# Design review: an antibody Fv against a bacterial SnoaL-like domain-containing protein

The target is a bacterial SnoaL-like domain-containing protein: MTRIEQNKQIVNAAFDHAEKGNLEGFLKALSQDFKWTTTGSTGVSGTYDVQGLINEYFPKITASFESMPVIVPDKIIADENHVIRLGHGEGGVAKNGLEYNNIYCFVIEVENEKIKSITEYCDTALVEKAELGQYQISEN

The starting Fv, numbered sequentially along each chain (H: heavy, L: light; target residues are unprefixed): VH: EVQLQQSGTVLARPGASVKMSCEASGYTNFFMSMHWVKQRPGQGLEWIGAIHPVYGDTSYIQKFKGKAKLTAVTSTTSVYMELSSLTNEDSAVYYCTLKPNPRGPLYWGQGTLVTVSA VL: EIVLTQSPVTLSVTPGDSVSLSCRASRDLKNRLHWFQQTSHESPRLLIKYISKLESGIPSRFSGSGSGTDFTLSINSVETEDFGMYFCQQVYNGKRTFGGGTKLEIK

Predicted complex (target, then binder):
Amino acid sequence: MTRIEQNKQIVNAAFDHAEKGNLEGFLKALSQDFKWTTTGSTGVSGTYDVQGLINEYFPKITASFESMPVIVPDKIIADENHVIRLGHGEGGVAKNGLEYNNIYCFVIEVENEKIKSITEYCDTALVEKAELGQYQISEN
Amino acid sequence: EVQLQQSGTVLARPGASVKMSCEASGYTNFFMSMHWVKQRPGQGLEWIGAIHPVYGDTSYIQKFKGKAKLTAVTSTTSVYMELSSLTNEDSAVYYCTLKPNPRGPLYWGQGTLVTVSA
Amino acid sequence: EIVLTQSPVTLSVTPGDSVSLSCRASRDLKNRLHWFQQTSHESPRLLIKYISKLESGIPSRFSGSGSGTDFTLSINSVETEDFGMYFCQQVYNGKRTFGGGTKLEIK
Repeated sequence: MTRIEQNKQIVNAAFDHAEKGNLEGFLKALSQDFKWTTTGSTGVSGTYDVQGLINEYFPKITASFESMPVIVPDKIIADENHVIRLGHGEGGVAKNGLEYNNIYCFVIEVENEKIKSITEYCDTALVEKAELGQYQISEN
Repeated sequence: EVQLQQSGTVLARPGASVKMSCEASGYTNFFMSMHWVKQRPGQGLEWIGAIHPVYGDTSYIQKFKGKAKLTAVTSTTSVYMELSSLTNEDSAVYYCTLKPNPRGPLYWGQGTLVTVSA
Repeated sequence: EIVLTQSPVTLSVTPGDSVSLSCRASRDLKNRLHWFQQTSHESPRLLIKYISKLESGIPSRFSGSGSGTDFTLSINSVETEDFGMYFCQQVYNGKRTFGGGTKLEIK
């Protein structure tokens, strides 16, 4: 199996874990210095290490949706160090009632058979219409 | 396939408290919240509240604030509801519900019957 | 908190009749109004979401309409399996309320 094919399989397995909500499986695919970046200047935009992803980004995401979109892959392109994963959302509904089915480009760096970074590009106008990251997170 | 298993029937006295459980079997999505619904015999449905089983974030309808308390253990598969200061009005079947896939079905537990009598 | 008022409380009809069930909200719901059906032996099921969108597997004799604070569930030519309880539900900021229900019963 080529390194390019291996990189695609590593990324697809990680996204399958995320889709199924298997956080432990997703995190095991990540390098120790992993970074997640959601681009733009929206309420959910930023760069997060693993701790920030779990403690800051994911709470904002869960607070934003009545129905979480499933991200369906449309095209996967890879080289020796990167995977580009194009996809679209299905079944998403924001808490304000807006159907939220965004279009995504994930730029993913793979190093030493681990995911080193994921950078998410999407339609930020839809993010803002859906008010993602702008909903109150409840207190315990 | 996801199944929601609830704890068994409770007989209680007025003024007591009861704690019931809901356990999801099968794989559930980390991002989904567990919801609780009350149904008194021959009557309608009342949404009580929801809890995110990992973050512990809760929301309640005003009527049930102070009456119901939702908690979760470290696992993403089990949640609890405690009802306090029980009265006859609390006699009902209590359901937990979960929608683990946005394009999939809404799952219901089998219900927990609570009977409050002197 | 948002209150949903359903009317009538009970509606007695013969199979083949067409009926409309009303749900009125205490404030503007925009599109966040859903309808549930409950037969005597089962958990409720989602019938219509977002005012007028049929859930998968629901017969086309069911339809929903309305806007703002006034919403209607219509059943064109009631069938024997349609008898039971119907509840509207609203969702606002993650919180849900159900209406009191309408009982559809055979005349």

All structures and binding effects described here come from computation, and none has been measured.

## Round 1

H:F31L shrinks a side chain resting against the target's Phe58, Thr62 and Met68, while L:G94Q replaces a glycine whose backbone hydrogen-bonds to Glu66. The pair is predicted to bind far more weakly than the starting Fv, which remains the parent sequence. No reliable pose emerges. Leucine may underfill the hydrophobic patch, or the light-chain loop may need glycine's flexibility.

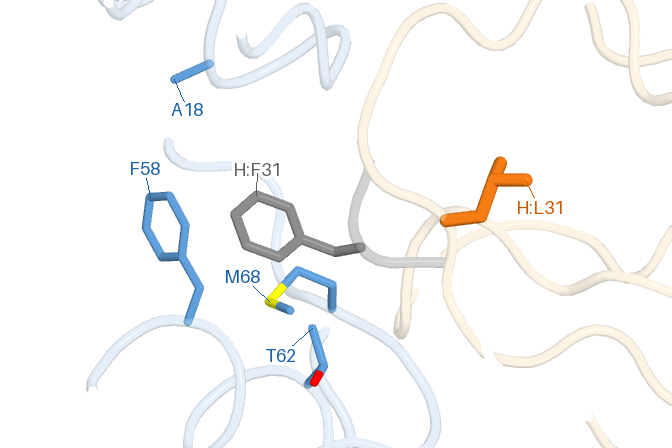
H:F31L overlaid on the parent pose near Phe58, Thr62 and Met68, with the old side chain gray, the new one orange and target residues blue. The close-ups each come from a single predicted structure, whose polar contacts are dashed; the text follows the consensus of the predictions, so the two can differ.

## Round 2

H:N101L and L:N93Y replace asparagines in CDR-H3 and CDR-L3, neither in steady contact with the target. The variant scores far below the parent sequence. The model cannot place it with confidence, and the contacts offer no explanation.

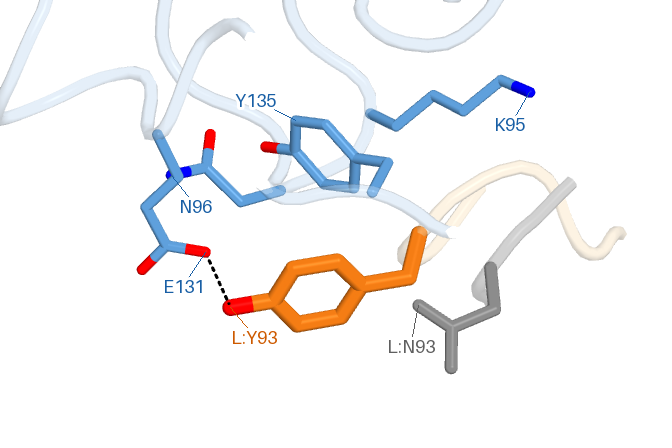
L:N93Y with Lys95, Asn96, Glu131 and Tyr135.

## Round 3

H:G104S alters a CDR-H3 residue with no stable contact. L:R32L removes a CDR-L1 arginine that hydrogen-bonds to the Asn96 backbone and lies against Gly97. This design is predicted to bind more tightly and becomes the parent sequence.

L:Leu32 keeps the Gly97 contact, and L:Lys30 takes over the bond to Asn96. H:Ser104 stays unengaged, but H:Asn101 reaches Val70 and H:Pro102 reaches Gly91, while H:His52 loosens from Thr62. Both loops may sit better, though neither edit can be credited alone.

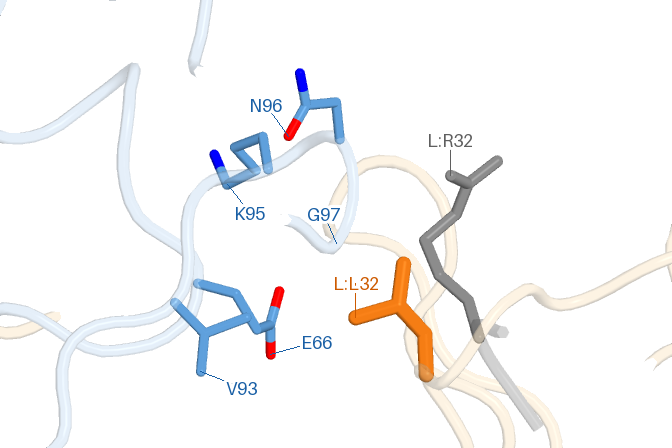
L:R32L beside Val93, Asn96 and Gly97.

## Round 4

H:F30Y, H:F31D, H:S59P and L:N93S come together. In CDR-H1, H:Phe30 bonds backbone to backbone with Gly21 and contacts Leu23 and Phe58, while H:Phe31 covers Phe58, Thr62 and Met68. H:Ser59 only grazes Glu139, as L:Asn93 does Lys95.

The modelled interaction gets much weaker. The Fv adopts a different pose, with H:Asp31 against Ile103, L:Ser93 brushing Val72, and H:Tyr30 and H:Pro59 disengaged. The cost of burying a charge in the original hydrophobic patch is a plausible cause.

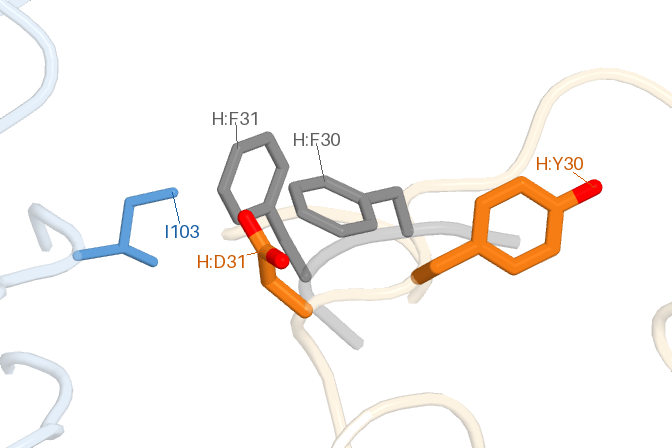
H:F31D and H:F30Y with Ile103, the parent binder overlaid on the variant's pose.

## Round 5

H:F31P removes the ring on Phe58, Thr62 and Met68, and L:Y50A removes the CDR-L2 ring on Glu66 and Val93. By the model, the result is far less likely to bind. It has no dependable pose, probably because both chains give up aromatic packing.

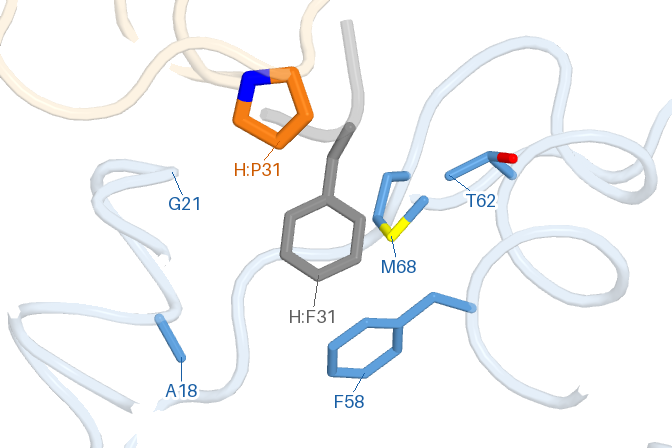
H:F31P overlaid on the parent pose near Phe58, Thr62 and Met68.

## Round 6

The edits are H:T28Y, H:P102A, L:L32Y and L:Y50H. H:Thr28 skims Lys20; H:Pro102 sits against Met68, Val70 and Gly91; L:Leu32 meets Gly97; and L:Tyr50 covers Glu66 and Val93. The set is predicted to be harmful.

H:Ala102 and L:Tyr32 gain hydrogen bonds to the backbones of Met68 and Gly97, respectively, but H:Ala102 leaves Val70 and L:His50 hardly reaches Val93. H:Tyr28 stays peripheral, and H:Arg103 loses its salt bridge to Glu90. These losses seem to outweigh the new bonds.

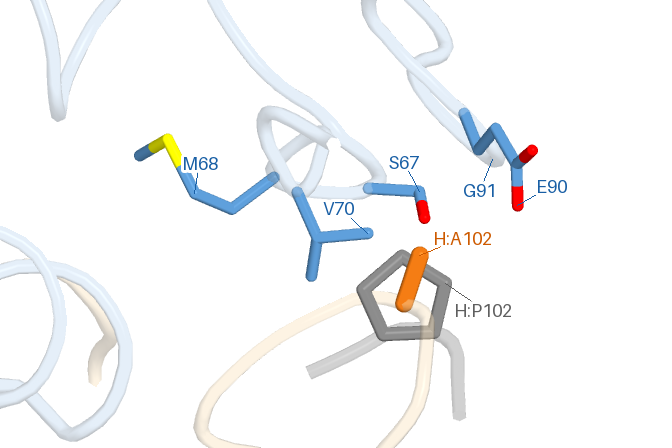
H:P102A beside Met68, Val70 and Gly91.

## Round 7

H:Y55L replaces a CDR-H2 tyrosine that lies against Ile54 and Pro59 and hydrogen-bonds to the Ile54 backbone. L:L32Y enlarges the residue on Gly97. Predicted binding is much weaker, with no trustworthy pose. Leucine offers neither tyrosine's flat ring nor its hydroxyl, which may matter here, though L:Tyr32 could also contribute.

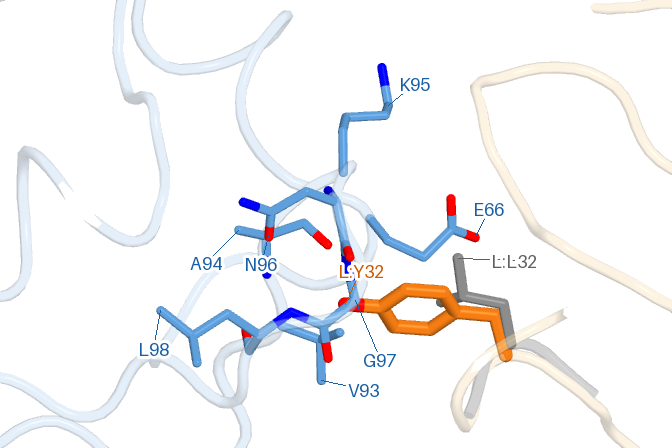
L:L32Y overlaid on the parent pose near Glu66, Val93 and Gly97.

## Round 8

H:D57Y changes a CDR-H2 aspartate touching Ser138, and L:N93Y changes the asparagine grazing Lys95. The modelled interaction gets stronger, and both edits enter the parent sequence.

H:Tyr57 spans Pro59, Ile137 and Ser138, and the neighbouring H:Thr58 backbone bonds to Ser138 and Glu139. L:Tyr93 rests against Asn96 and Tyr135 and forms a main-chain hydrogen bond with Lys95. The broad rings probably add enough packing to offset the lost contact of H:Asn101 with Val70 and the lost salt bridge from H:Arg103 to Glu19. In hindsight, round 2 may reflect H:N101L or the earlier sequence background.

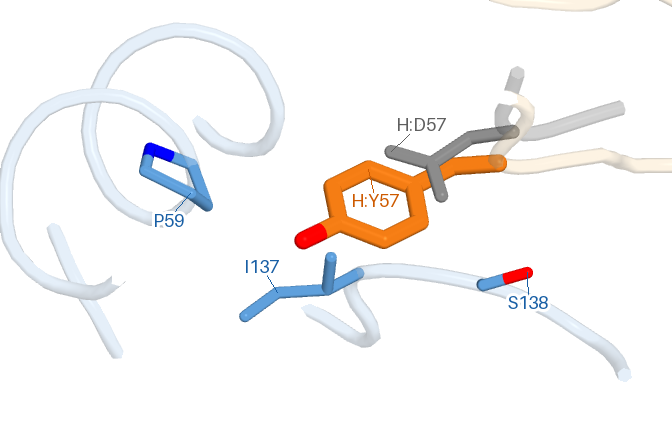
H:D57Y with Pro59, Ile137 and Ser138.

## Round 9

H:P102L replaces the proline on Met68, Val70 and Gly91, and L:Y50R the tyrosine on Glu66 and Val93. The variant scores about level with the parent sequence and is not kept. H:Leu102 holds Val70 and Gly91, while L:Arg50 only brushes Val93. The tyrosine's packing thus appears dispensable, unless the leucine compensates.

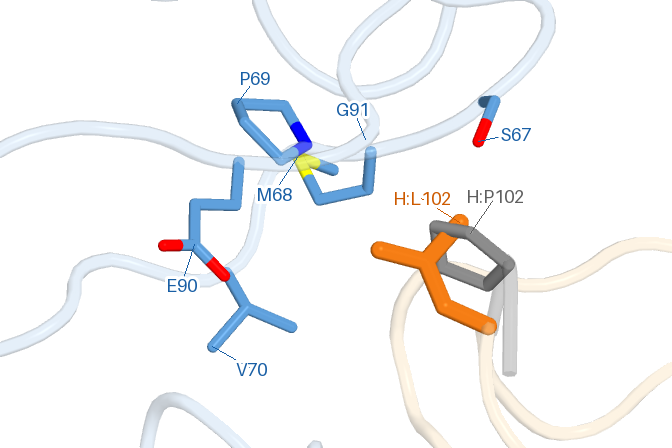
H:P102L near Met68, Val70 and Gly91.

## Round 10

H:T28L, H:Y55L, H:P102V and L:L32K span four loops. The threonine skims Lys20 and Gly21, the tyrosine holds Ile54 and Pro59, the proline meets Met68, Val70 and Gly91, and the leucine touches Gly97. The combination is predicted to be very harmful. No convincing pose is found, but the parallel with round 7 casts suspicion on H:Y55L.

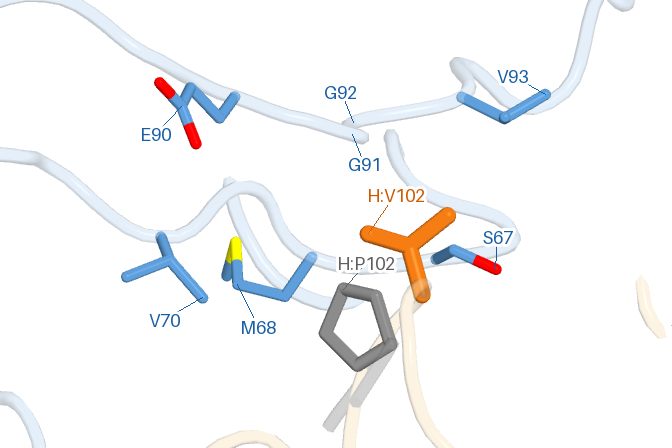
H:P102V with Met68, Val70 and Gly91.

## Round 11

H:Y55F removes the hydroxyl from the residue on Ile54 and Pro59, and H:Y57L replaces the ring across Pro59, Ile137 and Ser138. L:L32Q and L:V91Y alter residues touching Gly97 and Glu66, respectively. This design scores far below the parent sequence.

H:Phe55 loses Ile54, hydrogen bond included, and lies on Phe58 and Pro59. The other edited positions keep their partners, although L:Tyr50 leaves Glu66 and L:Asn31 stops packing against Gly97. The missing hydroxyl may be responsible, as may crowding or added polarity in the light chain.

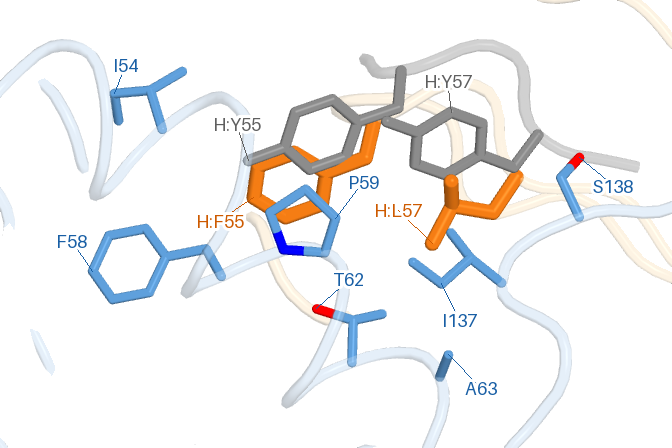
H:Y57L and H:Y55F near Ile54, Phe58, Pro59 and Ile137.

## Round 12

H:Y27F changes a CDR-H1 tyrosine that contacts Lys20 and bonds to its backbone, while H:N29G removes a side chain lying on Gly21. The edits are predicted to be harmless, but bring no gain and are dropped. H:Phe27 has no lasting contact and H:Gly29 only skims Lys20 and Gly21, suggesting that these edge contacts contribute little.

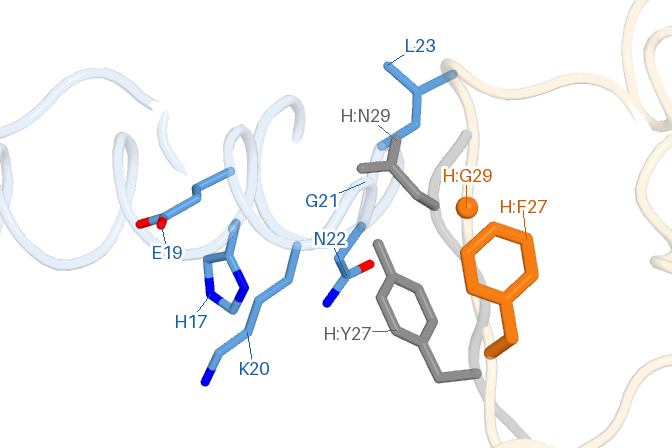
H:N29G and H:Y27F beside Lys20, Gly21 and Asn22.

## Round 13

H:Y27H changes the same tyrosine on Lys20, and L:Y93T replaces the one engaging Lys95, Asn96 and Tyr135. The model makes this variant less likely to bind. H:His27 scarcely reaches Lys20, L:Thr93 disengages, and heavy-chain backbone bonds to Ser138 and Glu139 are lost. Since round 12 tolerates losing H:Tyr27, the light-chain edit is the likelier cause.

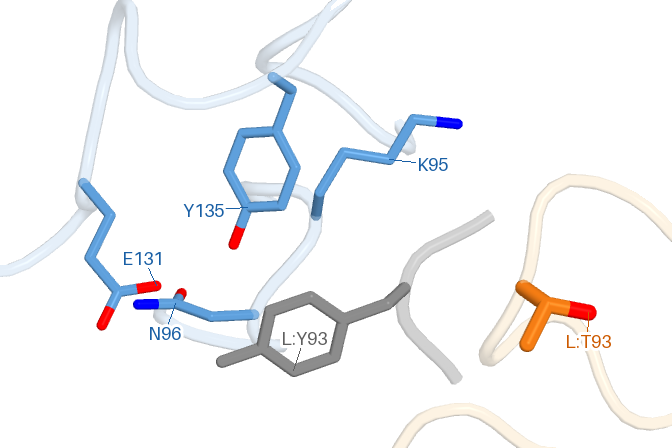
L:Y93T with Lys95, Asn96 and Tyr135.

## Round 14

H:F31N replaces the ring on Gly21, Phe58, Thr62 and Met68, and H:H52Q alters a CDR-H2 histidine that just reaches Thr62. The modelled interaction weakens sharply, leaving the pose uncertain. A small polar amide is probably a poor match for Phe58 and Met68.

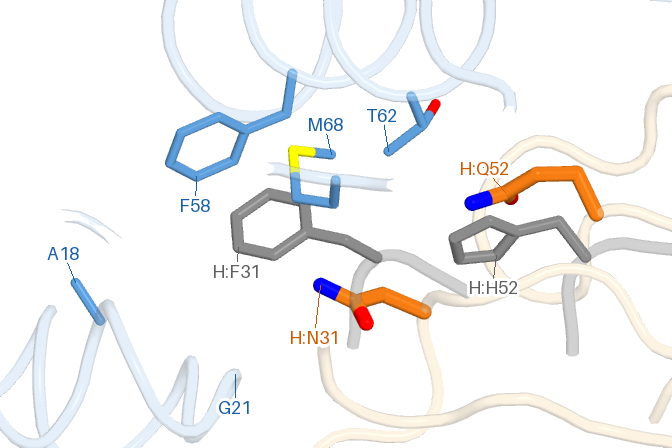
H:F31N and H:H52Q overlaid on the parent pose near Phe58, Thr62 and Met68.

## Round 15

H:N29F enlarges the residue on Gly21, and L:V91A trims the CDR-L3 valine against Glu66. Predicted binding is essentially unchanged, so the parent sequence stands. H:Phe29 finds no steady partner, L:Ala91 grazes Glu66, and H:Pro102 leaves Met68. None of the lost contacts appears critical.

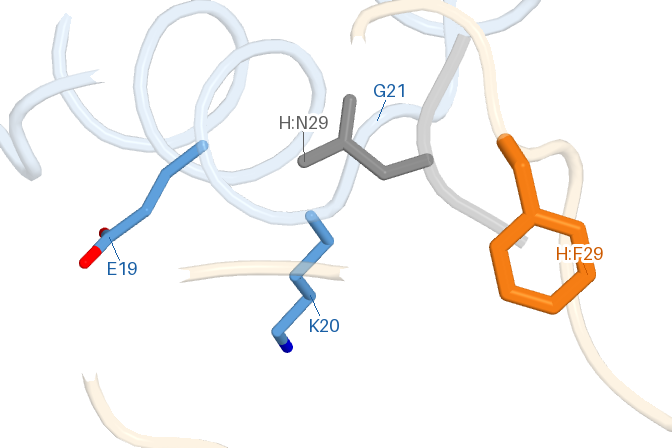
H:N29F near Glu19, Lys20 and Gly21.

## Round 16

H:P102I accompanies L:L29V, L:N31I and L:V91S. The proline contacts Met68, Val70 and Gly91, L:Leu29 has no stable partner, L:Asn31 touches Gly97 and bonds to its backbone, and L:Val91 meets Glu66. The variant scores above the parent sequence and replaces it.

L:Ile31 now lies against Val93 and Glu99, and L:Ser91 hydrogen-bonds to Glu66. Nearby, L:Leu32 gains Glu66, L:Lys30 gains Gly97, and L:Tyr93 bonds to Glu131. H:Ile102 retains only Gly91, and L:Val29 remains unengaged. A nonpolar group beside Val93 and a hydroxyl beside acidic Glu66 plausibly help, though no edit is isolated.

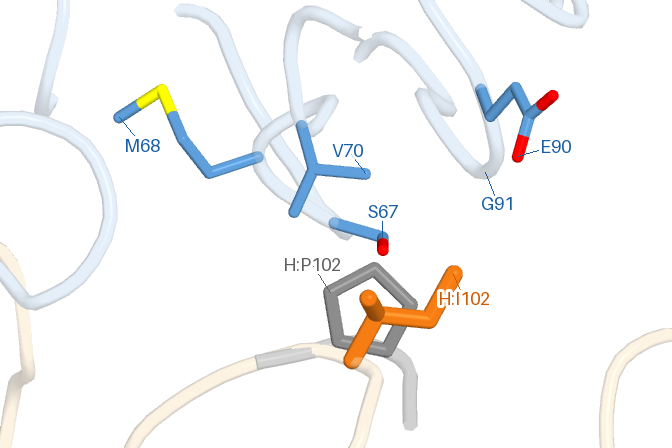
H:P102I with Met68, Val70 and Gly91.

## Round 17

L:L32Q puts an amide where leucine contacts Glu66 and Gly97. L:Y93F takes the hydroxyl from the tyrosine that bonds to Glu131 and engages Lys95, Asn96 and Tyr135. The pair is predicted to bind far more weakly.

L:Phe93 keeps its other partners but loses Glu131. L:Gln32 gains Val93 and a bond to the Gly97 backbone but leaves Glu66, as do L:Tyr50 and L:Ser91. Disruption around these glutamates probably outweighs the gains, including a backbone bond from L:Gly94 to Glu66.

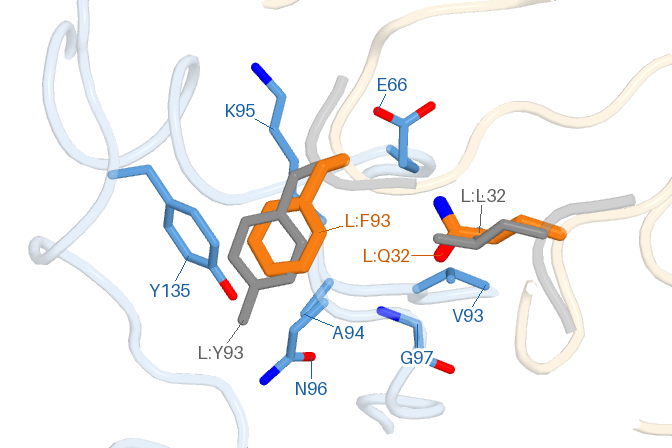
L:L32Q and L:Y93F near Glu66, Asn96, Gly97 and Tyr135.

## Final design and target preferences

The best design comes from round 16 and scores far above the start. It carries H:D57Y, H:P102I, H:G104S, L:L29V, L:N31I, L:R32L, L:V91S and L:N93Y, and its interface is predicted with confidence.

Final sequence: VH: EVQLQQSGTVLARPGASVKMSCEASGYTNFFMSMHWVKQRPGQGLEWIGAIHPVYGYTSYIQKFKGKAKLTAVTSTTSVYMELSSLTNEDSAVYYCTLKPNIRSPLYWGQGTLVTVSA VL: EIVLTQSPVTLSVTPGDSVSLSCRASRDVKILLHWFQQTSHESPRLLIKYISKLESGIPSRFSGSGSGTDFTLSINSVETEDFGMYFCQQSYYGKRTFGGGTKLEIK

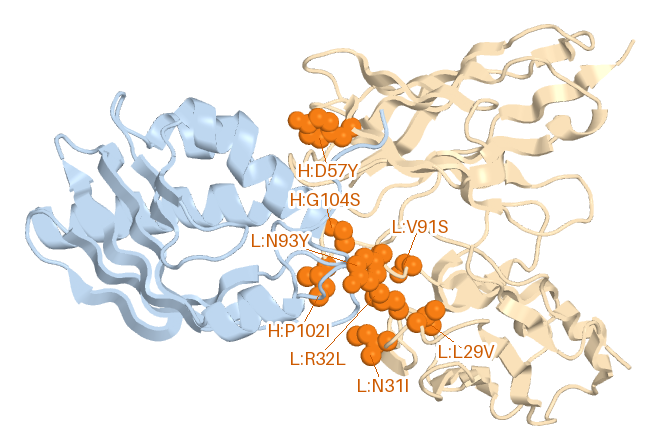
The final complex, with the target pale blue, the binder pale orange and side chains that differ from the start as orange spheres.

Because edits always come in groups, preferences at single positions are inferences. On the heavy chain, the predictions favor aromatic residues: H:Phe30 and H:Phe31 over Leu23, Phe58 and Met68, H:Tyr55 bonding to the Ile54 backbone, and H:Tyr57 bridging Pro59 and Ile137. H:Tyr27, H:Asn29 and H:Ile102 appear more open to change.

On the light chain, they favor aliphatic L:Ile31 and L:Leu32 along Val93 and Gly97, and L:Tyr93 reaching Tyr135 and Glu131. Glu66 pairs with a small hydrogen-bond donor, L:Ser91, and a positive charge, L:Arg96, which no round tests. The changes to avoid are replacing H:Phe31, H:Tyr55 or L:Tyr93, and putting a polar or charged side chain in place of L:Leu32, since every variant that does so is predicted to bind more weakly.